Biochemist: The target is a winged helix domain-containing protein from Streptomyces: MRARNTKRTLLARYRAAMDGQAVGRMVPSLPYIDGVPVDGGLRVRLTTARAVLEVGEDAVTLSAAGSTFVFAPAAEAVLRPLVDGRTVDLAALAGMAGLALEDVAGLVQELVAGQAATVGSLL

The starting minibinder is: QSFKEMNLEFAREFAALFRAEGYPRLARRAERAYREVEASTNPIASRGANRLYRTVAEYMRLTQ

Predicted structure:
């Protein structure tokens, strides 16, 4: 039986859905901090080699560069190559994940805003 | 339950909790997160989901 929405249950439900921890250090991600264009040729890599991806039932949680991010489970296919240290263009990430390019760009925008990813056409 | 629906539900519940416990600033942040999730068309990521995460994390630090 599922627990009701009491205070303690709410926090426990949220933690279970979002399970993650922060590890890493900052690397600047200049010209794209205010917006990642929907451009398939833009390349992406994480700013740290020590990112942790935790896959939960209802979300995936990325801990990187001192920040924690939460995404839908389908985001794992975008995040895993990056966590493995690869530099990959957005079109390739979208293709590997079976996701729309604009959705991948939006995910990467969250990472750039939290300084967990760097982007550029010349990476 | 979709990622969007899950975050909408959590944002609403936390906003109510924060107001009931006397944390109106955190409640307003959760309400903003709700609106950001609601407005988003991205099925896998939203600024609102991350805003909610940070807001709950702050609440936990304040109440430890």
């Amino acid at each position: 039986m599922r627990a009701r929405n009491t205070k303690r249950t709410l926090l426990a439900r949220y933690r279970a859905a979002m399970d993650g921890q922060a590890v890493g250090r900052m690397v600047p991600s200049l010209p794209y901090i205010d917006g990642v264009p929907v451009d398939g040729g833009l390349r992406v890599r994480l700013t740290t080699a020590r990112a942790v991806l935790e896959v939960g039932e209802d979300a995936v949680t990325l801990s990187a560069a001192g920040s924690t991010f939460v995404f839908a489970p389908a985001a794992e296919a975008v995040l895993r190559p990056l966590v493995d240290g690869r530099t990959v263009d957005l079109a390739a990430l979208a293709g590997m994940a079976g996701l729309a390019l604009e959705d991948v760009a939006g995910l990467v925008q969250e990472l750039v805003a939290g300084q967990a990813a760097t982007v550029g056409s010349l990476l | 339950q979709s990622f969007k629906e899950m975050n909408l539900e959590f944002a609403r519940e936390f906003a109510a909790l924060f107001r009931a416990e006397g944390y109106p600033r955190l409640a307003r942040r959760a309400e903003r997160a709700y609106r950001e999730v609601e407005a988003s068309t991205n099925p896998i990521a939203s600024r609102g989901a991350n805003r909610l995460y940070r807001t709950v994390a702050e609440y936990m630090r304040l109440t430890q």

All structures and outcomes here come from computation, and none from experiment.

The first design makes Phe3Gln, Glu13Asp and Phe14Thr in the binder's first helix. What do the original residues touch?

Structural biologist: On the target, Phe3 rests against Val70, Phe71 and Ala72, Glu13 touches Leu10 and forms a salt bridge with Arg13, and Phe14 covers Leu10, Leu11 and Tyr14. The calculation disfavors the design and gives no reliable pose. Replacing aromatic rings with polar groups probably costs hydrophobic contact, though no single mutation can be blamed.

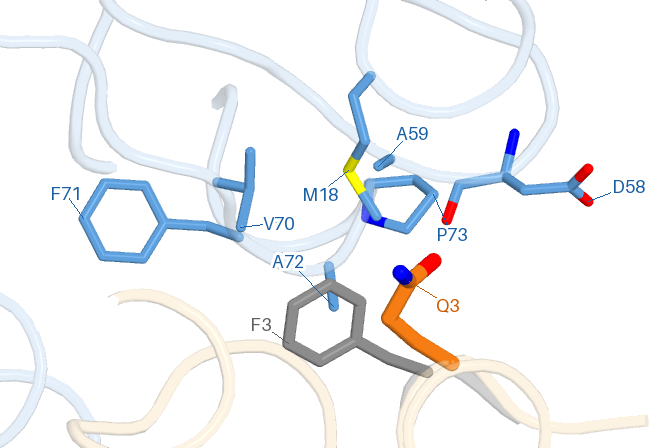
Phe3Gln overlaid on the earlier pose near Val70, Phe71 and Ala72, with the old side chain gray, the new one orange and target residues blue. Each close-up shows one of several predicted models, with close polar atoms joined by dashes; the text follows the consensus of the predictions, so the two can differ.

Biochemist: What about Ala33Leu, Arg47Tyr and Met60Glu?

Structural biologist: Ala33, in the second helix, has no lasting target contact. In the third, Arg47's backbone hydrogen-bonds to target Glu110, and Met60 lies against target Leu11 and Arg15. The combination is computed to be unfavorable. Its placement is uncertain, so contacts cannot explain why.

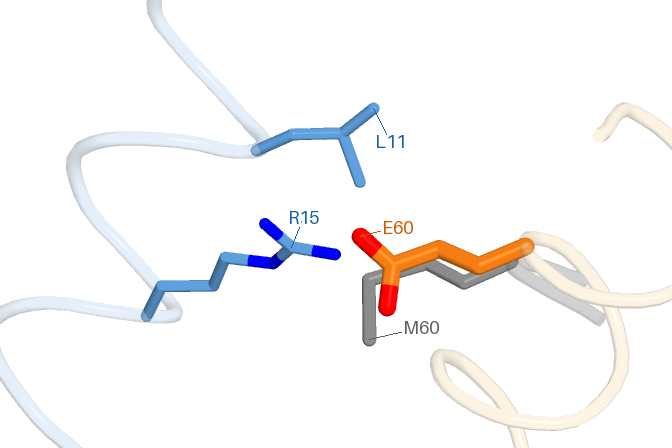
Met60Glu overlaid on the earlier pose, beside target Leu11 and Arg15.

Biochemist: And Tyr53Phe, in the third helix?

Structural biologist: Tyr53 contacts target Tyr14, Met18, Thr68 and Val70, with a backbone hydrogen bond to Tyr14. The mutation is computed to be about neutral, so the start remains the working design. Phenylalanine keeps those contacts, although binder Asn50 leaves target Phe69. The hydroxyl seems dispensable.

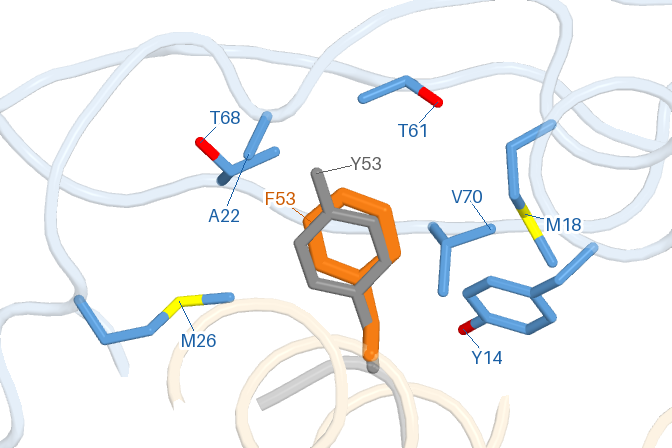
Tyr53Phe among target Tyr14, Met18, Thr68 and Val70.

Biochemist: How does Leu17Phe with Tyr59Phe fare?

Structural biologist: Leu17, in the first helix, touches target Lys7. Tyr59, in the third, hydrogen-bonds to that lysine and leans on it and target Leu11. The calculation is essentially indifferent, and neither mutation is kept. Phe17 also reaches target Leu10, while Phe59 keeps its packing without the hydrogen bond. Either both changes matter little or they cancel.

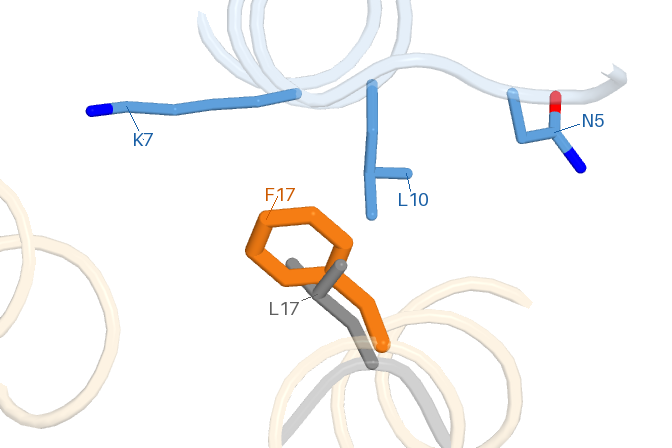
Leu17Phe near target Asn5, Lys7 and Leu10.

Biochemist: What happens with Glu13Gln and Ile44Leu?

Structural biologist: Glu13 pairs with target Arg13. Ile44, in the loop before the third helix, nestles among target Ala72, Ala75, Leu99, Asp103 and Leu107, and its backbone hydrogen-bonds to that of Ala72. This pair is disfavored by the calculation, with no dependable pose. The lost charge or the altered branching could be responsible.

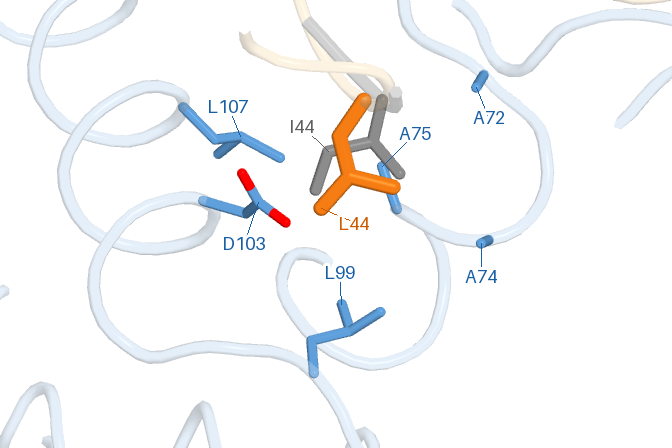
Ile44Leu amid target Ala72, Leu99, Asp103 and Leu107.

Biochemist: Suppose the only mutation is Tyr59Asp.

Structural biologist: That replaces the ring lying against target Lys7 and Leu11. It is computed to be unfavorable, and the binder cannot be placed with confidence. Since phenylalanine is tolerated here, I infer that nonpolar bulk is worth more than a possible charge pair with the lysine.

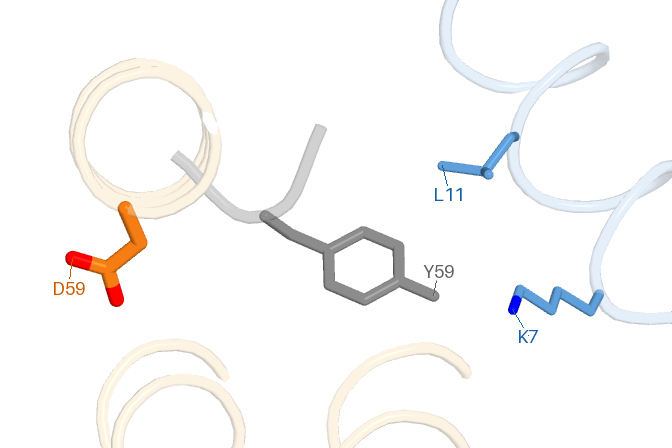
Tyr59Asp overlaid on the earlier pose, by target Lys7 and Leu11.

Biochemist: Take Phe14Leu with Arg47Gln.

Structural biologist: Phe14 covers target Leu10, Leu11 and Tyr14, and Arg47 holds target Glu110 through its backbone. The calculation strongly favors the pair, which becomes the working design. Leu14 keeps Leu10 and Tyr14 but releases Leu11, and Gln47 retains the hydrogen bond while also resting against Glu110. Binder Tyr53 stops packing against target Tyr14. A smaller residue at 14 may let the helices settle differently, but the contacts do not clearly explain so large a gain.

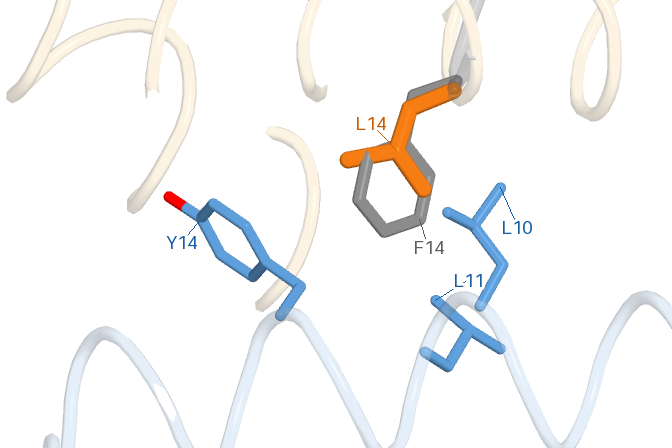
Phe14Leu facing target Leu10, Leu11 and Tyr14.

Biochemist: From there, what do Phe3Ala and Phe10His do?

Structural biologist: Both are in the first helix, Phe3 against target Val70, Phe71 and Ala72, and Phe10 against target Leu10, Arg13, Tyr14 and Ala17. The result is computed to be highly unfavorable, without a trustworthy pose. Alanine removes a ring and histidine is more polar, so either could weaken the hydrophobic face.

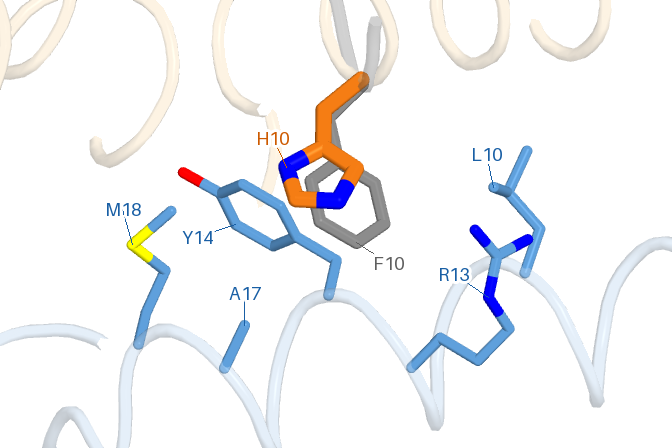
Phe10His overlaid on the earlier pose, near target Leu10, Arg13, Tyr14 and Ala17.

Biochemist: And Ala45Thr together with Tyr53Ser?

Structural biologist: Ala45, in the loop, fits against target Phe71 and Leu107. Tyr53 now touches target Met18, Gly20, Thr68 and Val70, with hydrogen bonds to Tyr14 and the Gln21 backbone. The calculation heavily disfavors the design, and no clear pose emerges. Threonine may crowd a tight spot, or serine may be too short to reach the target's strands.

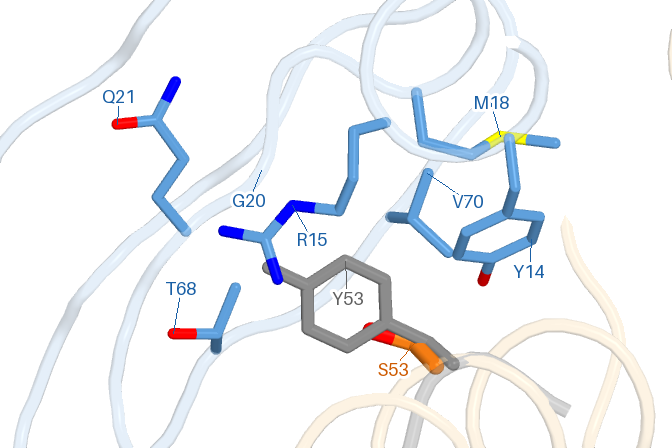
Tyr53Ser near target Tyr14, Met18, Thr68 and Val70.

Biochemist: What of Arg54Lys and Glu58Met, in the third helix?

Structural biologist: Neither original residue consistently touches the target. The mutations are computed to be unfavorable. The replacements make no lasting contact either, so the interface offers no explanation. An effect on the binder's own helix is possible.

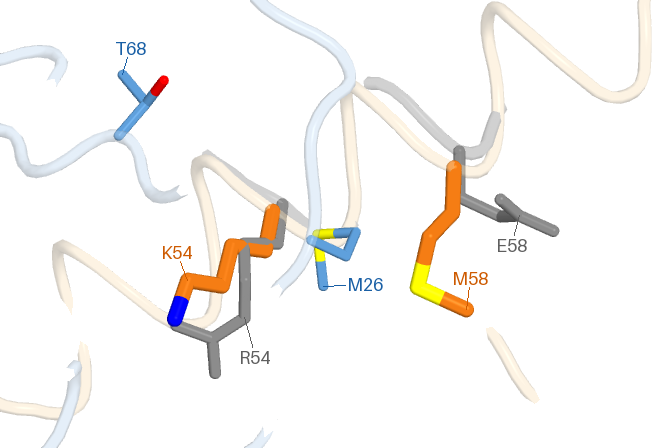
Arg54Lys and Glu58Met, with target Met26 and Thr68.

Biochemist: How about Pro24Glu, Ile44Leu and Tyr53Lys?

Structural biologist: Pro24, in the second helix, is off the interface. Ile44 sits among target Ala72, Leu99, Asp103 and Leu107, and Tyr53 spans from target Met18 to Thr68 and Val70. The calculation favors this set, making it the working design. Lys53 forms a salt bridge with target Asp19, hydrogen-bonds to the Met18 backbone and lies along Thr68, Phe69 and Val70. Leu44 keeps its backbone bond and trades Ala72 packing for Ala74, while Glu24 makes no contact. Binder Asn50 loses its hydrogen bond to target Glu110. Lysine plausibly supplies both reach and a useful charge, but its contribution is not isolated.

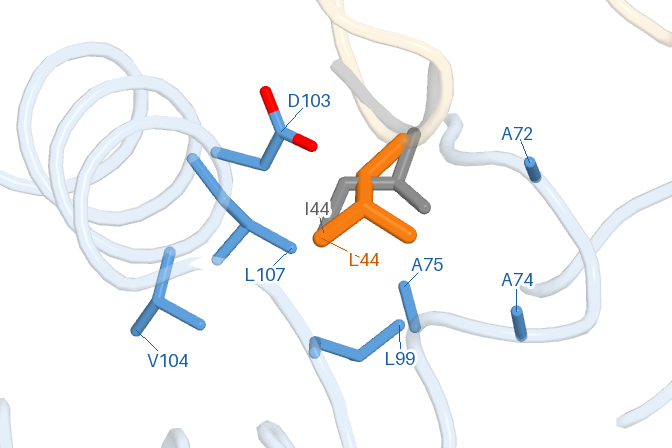
Ile44Leu with target Ala72, Ala74, Leu99, Asp103 and Leu107.

Biochemist: What does Gln47Arg do alone?

Structural biologist: Gln47 rests on target Glu110 and hydrogen-bonds to it through the backbone. Restoring arginine is computed to be favorable and is carried forward. It keeps that bond and reaches target Tyr32, and binder Asn50 regains its bond to Glu110. A long, positive side chain probably suits this acidic neighborhood. That hints that the earlier gain came from Phe14Leu, although the background has changed.

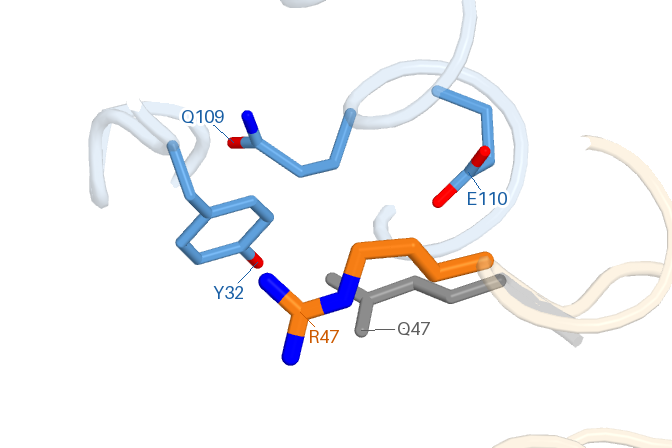
Gln47Arg near target Tyr32, Gln109 and Glu110.

Biochemist: Consider Glu13Trp with Ser46Ala.

Structural biologist: Glu13 touches target Leu10 and pairs with Arg13, while Ser46, in the loop, only grazes target Glu110. The pair is strongly disfavored by the calculation. Trp13 finds no stable partner, Ala46 remains marginal, and the binder shifts, with Phe3 and Met6 leaving target Met18. The lost salt bridge may matter, or serine may have supported the loop's shape.

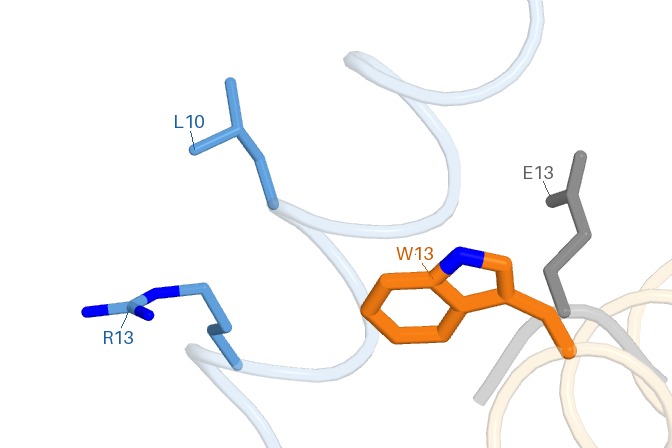
Glu13Trp beside target Leu10 and Arg13.

Biochemist: And Leu14Phe with Met60Glu?

Structural biologist: Leu14 contacts target Leu10 and Tyr14, and Met60 contacts target Arg15. This is computed to be very unfavorable, despite added contacts. Both new residues touch target Leu11, and Glu60 forms a salt bridge with Arg15 but also approaches the like charge of target Asp19. Repulsion there, or the renewed bulk at 14, could outweigh the gains.

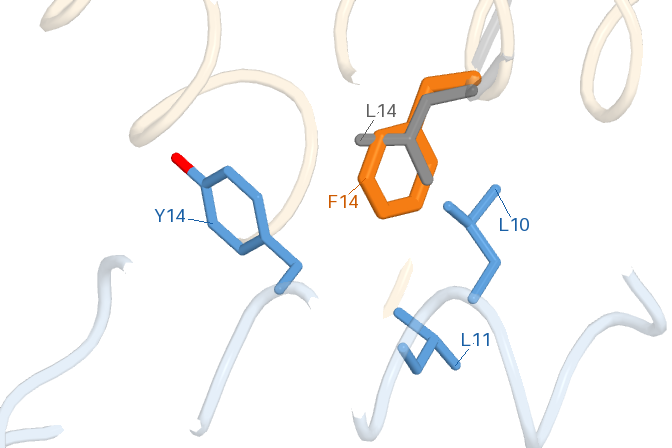
Leu14Phe against target Leu10, Leu11 and Tyr14.

Biochemist: What comes of Asn7Tyr, in the first helix?

Structural biologist: Asn7 just brushes target Met18. The calculation sharply disfavors the mutation and yields no convincing pose. There is probably too little room for a large ring.

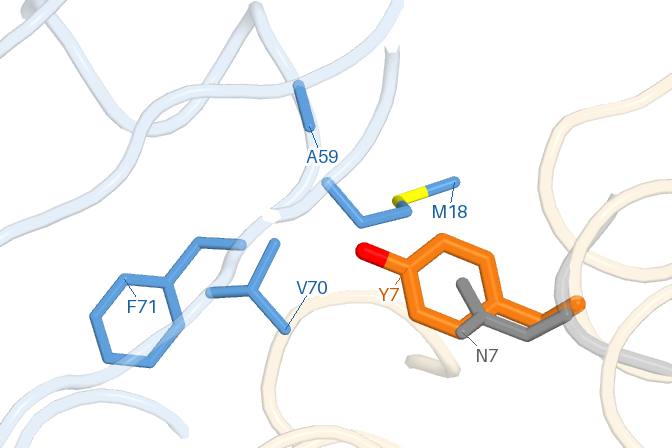
Asn7Tyr overlaid on the earlier pose, near target Met18, Ala59, Val70 and Phe71.

Biochemist: How do Met6Glu and Pro43Ala fare?

Structural biologist: Met6, in the first helix, lies against target Met18 and Asp58, and Pro43, in the loop, against target Asp103. They are computed to be markedly unfavorable. Glu6 keeps the same neighbors but puts a negative charge beside Asp58. Ala43 gains a backbone hydrogen bond to Asp103, yet gives up proline's packing and rigidity. Repulsion and a looser loop are both plausible causes.

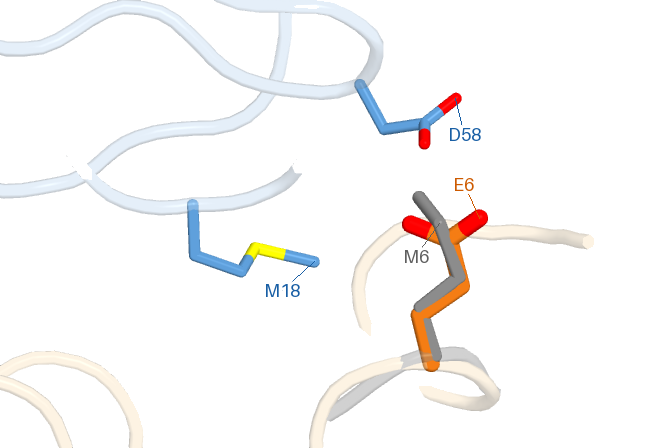
Met6Glu next to target Met18 and Asp58.

Biochemist: And Arg47Pro?

Structural biologist: Arg47 touches target Tyr32 and has its backbone bond to target Glu110. The calculation disfavors the mutation. Proline rests against Glu110 but loses both earlier interactions, as might be expected of a short, uncharged residue with no backbone NH to donate.

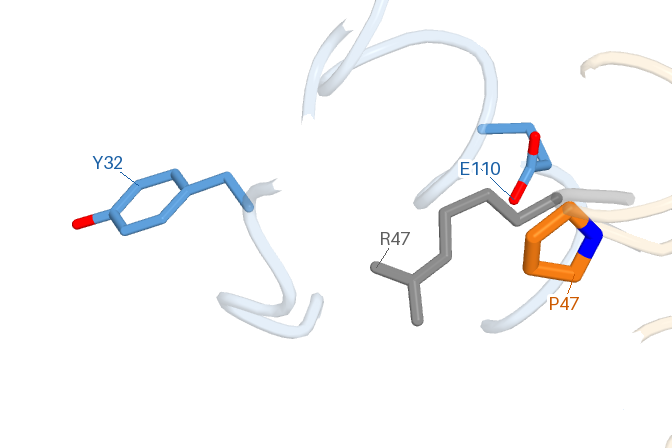
Arg47Pro with target Tyr32 and Glu110.

Biochemist: What about Leu14Lys with Leu44Ile?

Structural biologist: Leu14 touches target Leu10 and Tyr14. Leu44 sits among target Ala74, Leu99, Asp103 and Leu107, with its backbone bonded to Ala72. The pair is computed to be favorable and is kept. The pose shifts, Lys14 has no lasting target contact, and binder Phe3 and Met6 leave target Met18. Ile44 again packs against Ala72. Isoleucine may fit that pocket better, or lysine may encourage the new pose. The contacts cannot decide between them.

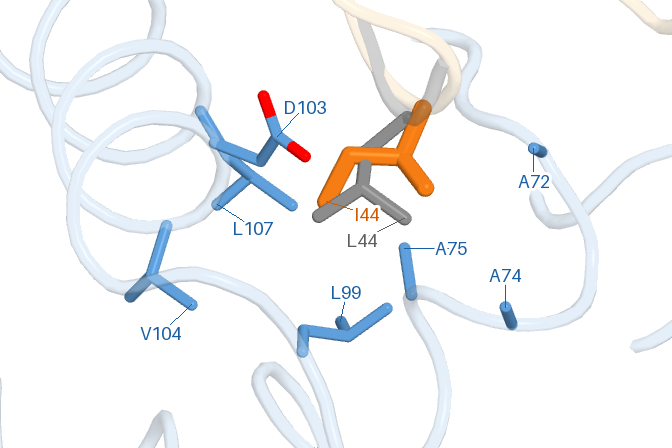
Leu44Ile amid target Ala72, Ala74, Leu99, Asp103 and Leu107.

Biochemist: Which design comes out best overall?

Structural biologist: That last one, which the calculation favors greatly over the start and places with confidence. Its net mutations are Phe14Lys, Pro24Glu and Tyr53Lys: QSFKEMNLEFAREKAALFRAEGYERLARRAERAYREVEASTNPIASRGANRLKRTVAEYMRLTQ

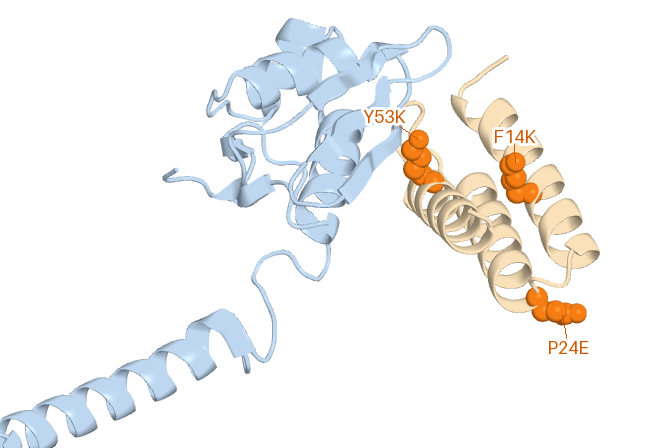
The final complex, with the target pale blue, the binder pale orange and side chains that differ from the start as orange spheres.

Biochemist: So what does this target want from a binder?

Structural biologist: The predictions favor gripping the target's strand from Thr68 to Phe71 and its helix bearing Asp103, Leu107 and Glu110. The initial contacts with target Lys7 through Met18 are absent from the final interface.

On the binder, they favor an aromatic Phe3 over target Val70 to Ala72 and an uncharged Met6 beside Asp58. In the loop, Asn42 and Pro43 meet Asp103, a branched hydrophobic residue at 44 fills the pocket by Leu99 and Leu107, and a small Ala45 fits against Phe71. Arg47, which finally forms a salt bridge with Glu110, suits that acid, while Asn50 hydrogen-bonds to Glu110 and the Val70 backbone. Position 53 appears to need a side chain long enough to lie across Thr68 and Val70.

The predictions argue against a large ring at binder position 7, proline at 47 and, in the starting pose, aspartate at 59. With less certainty, because these mutations come in groups, they also discourage losing the ring at 3, restoring the one at 14, and placing acids at 6 or 60 near the target's aspartates.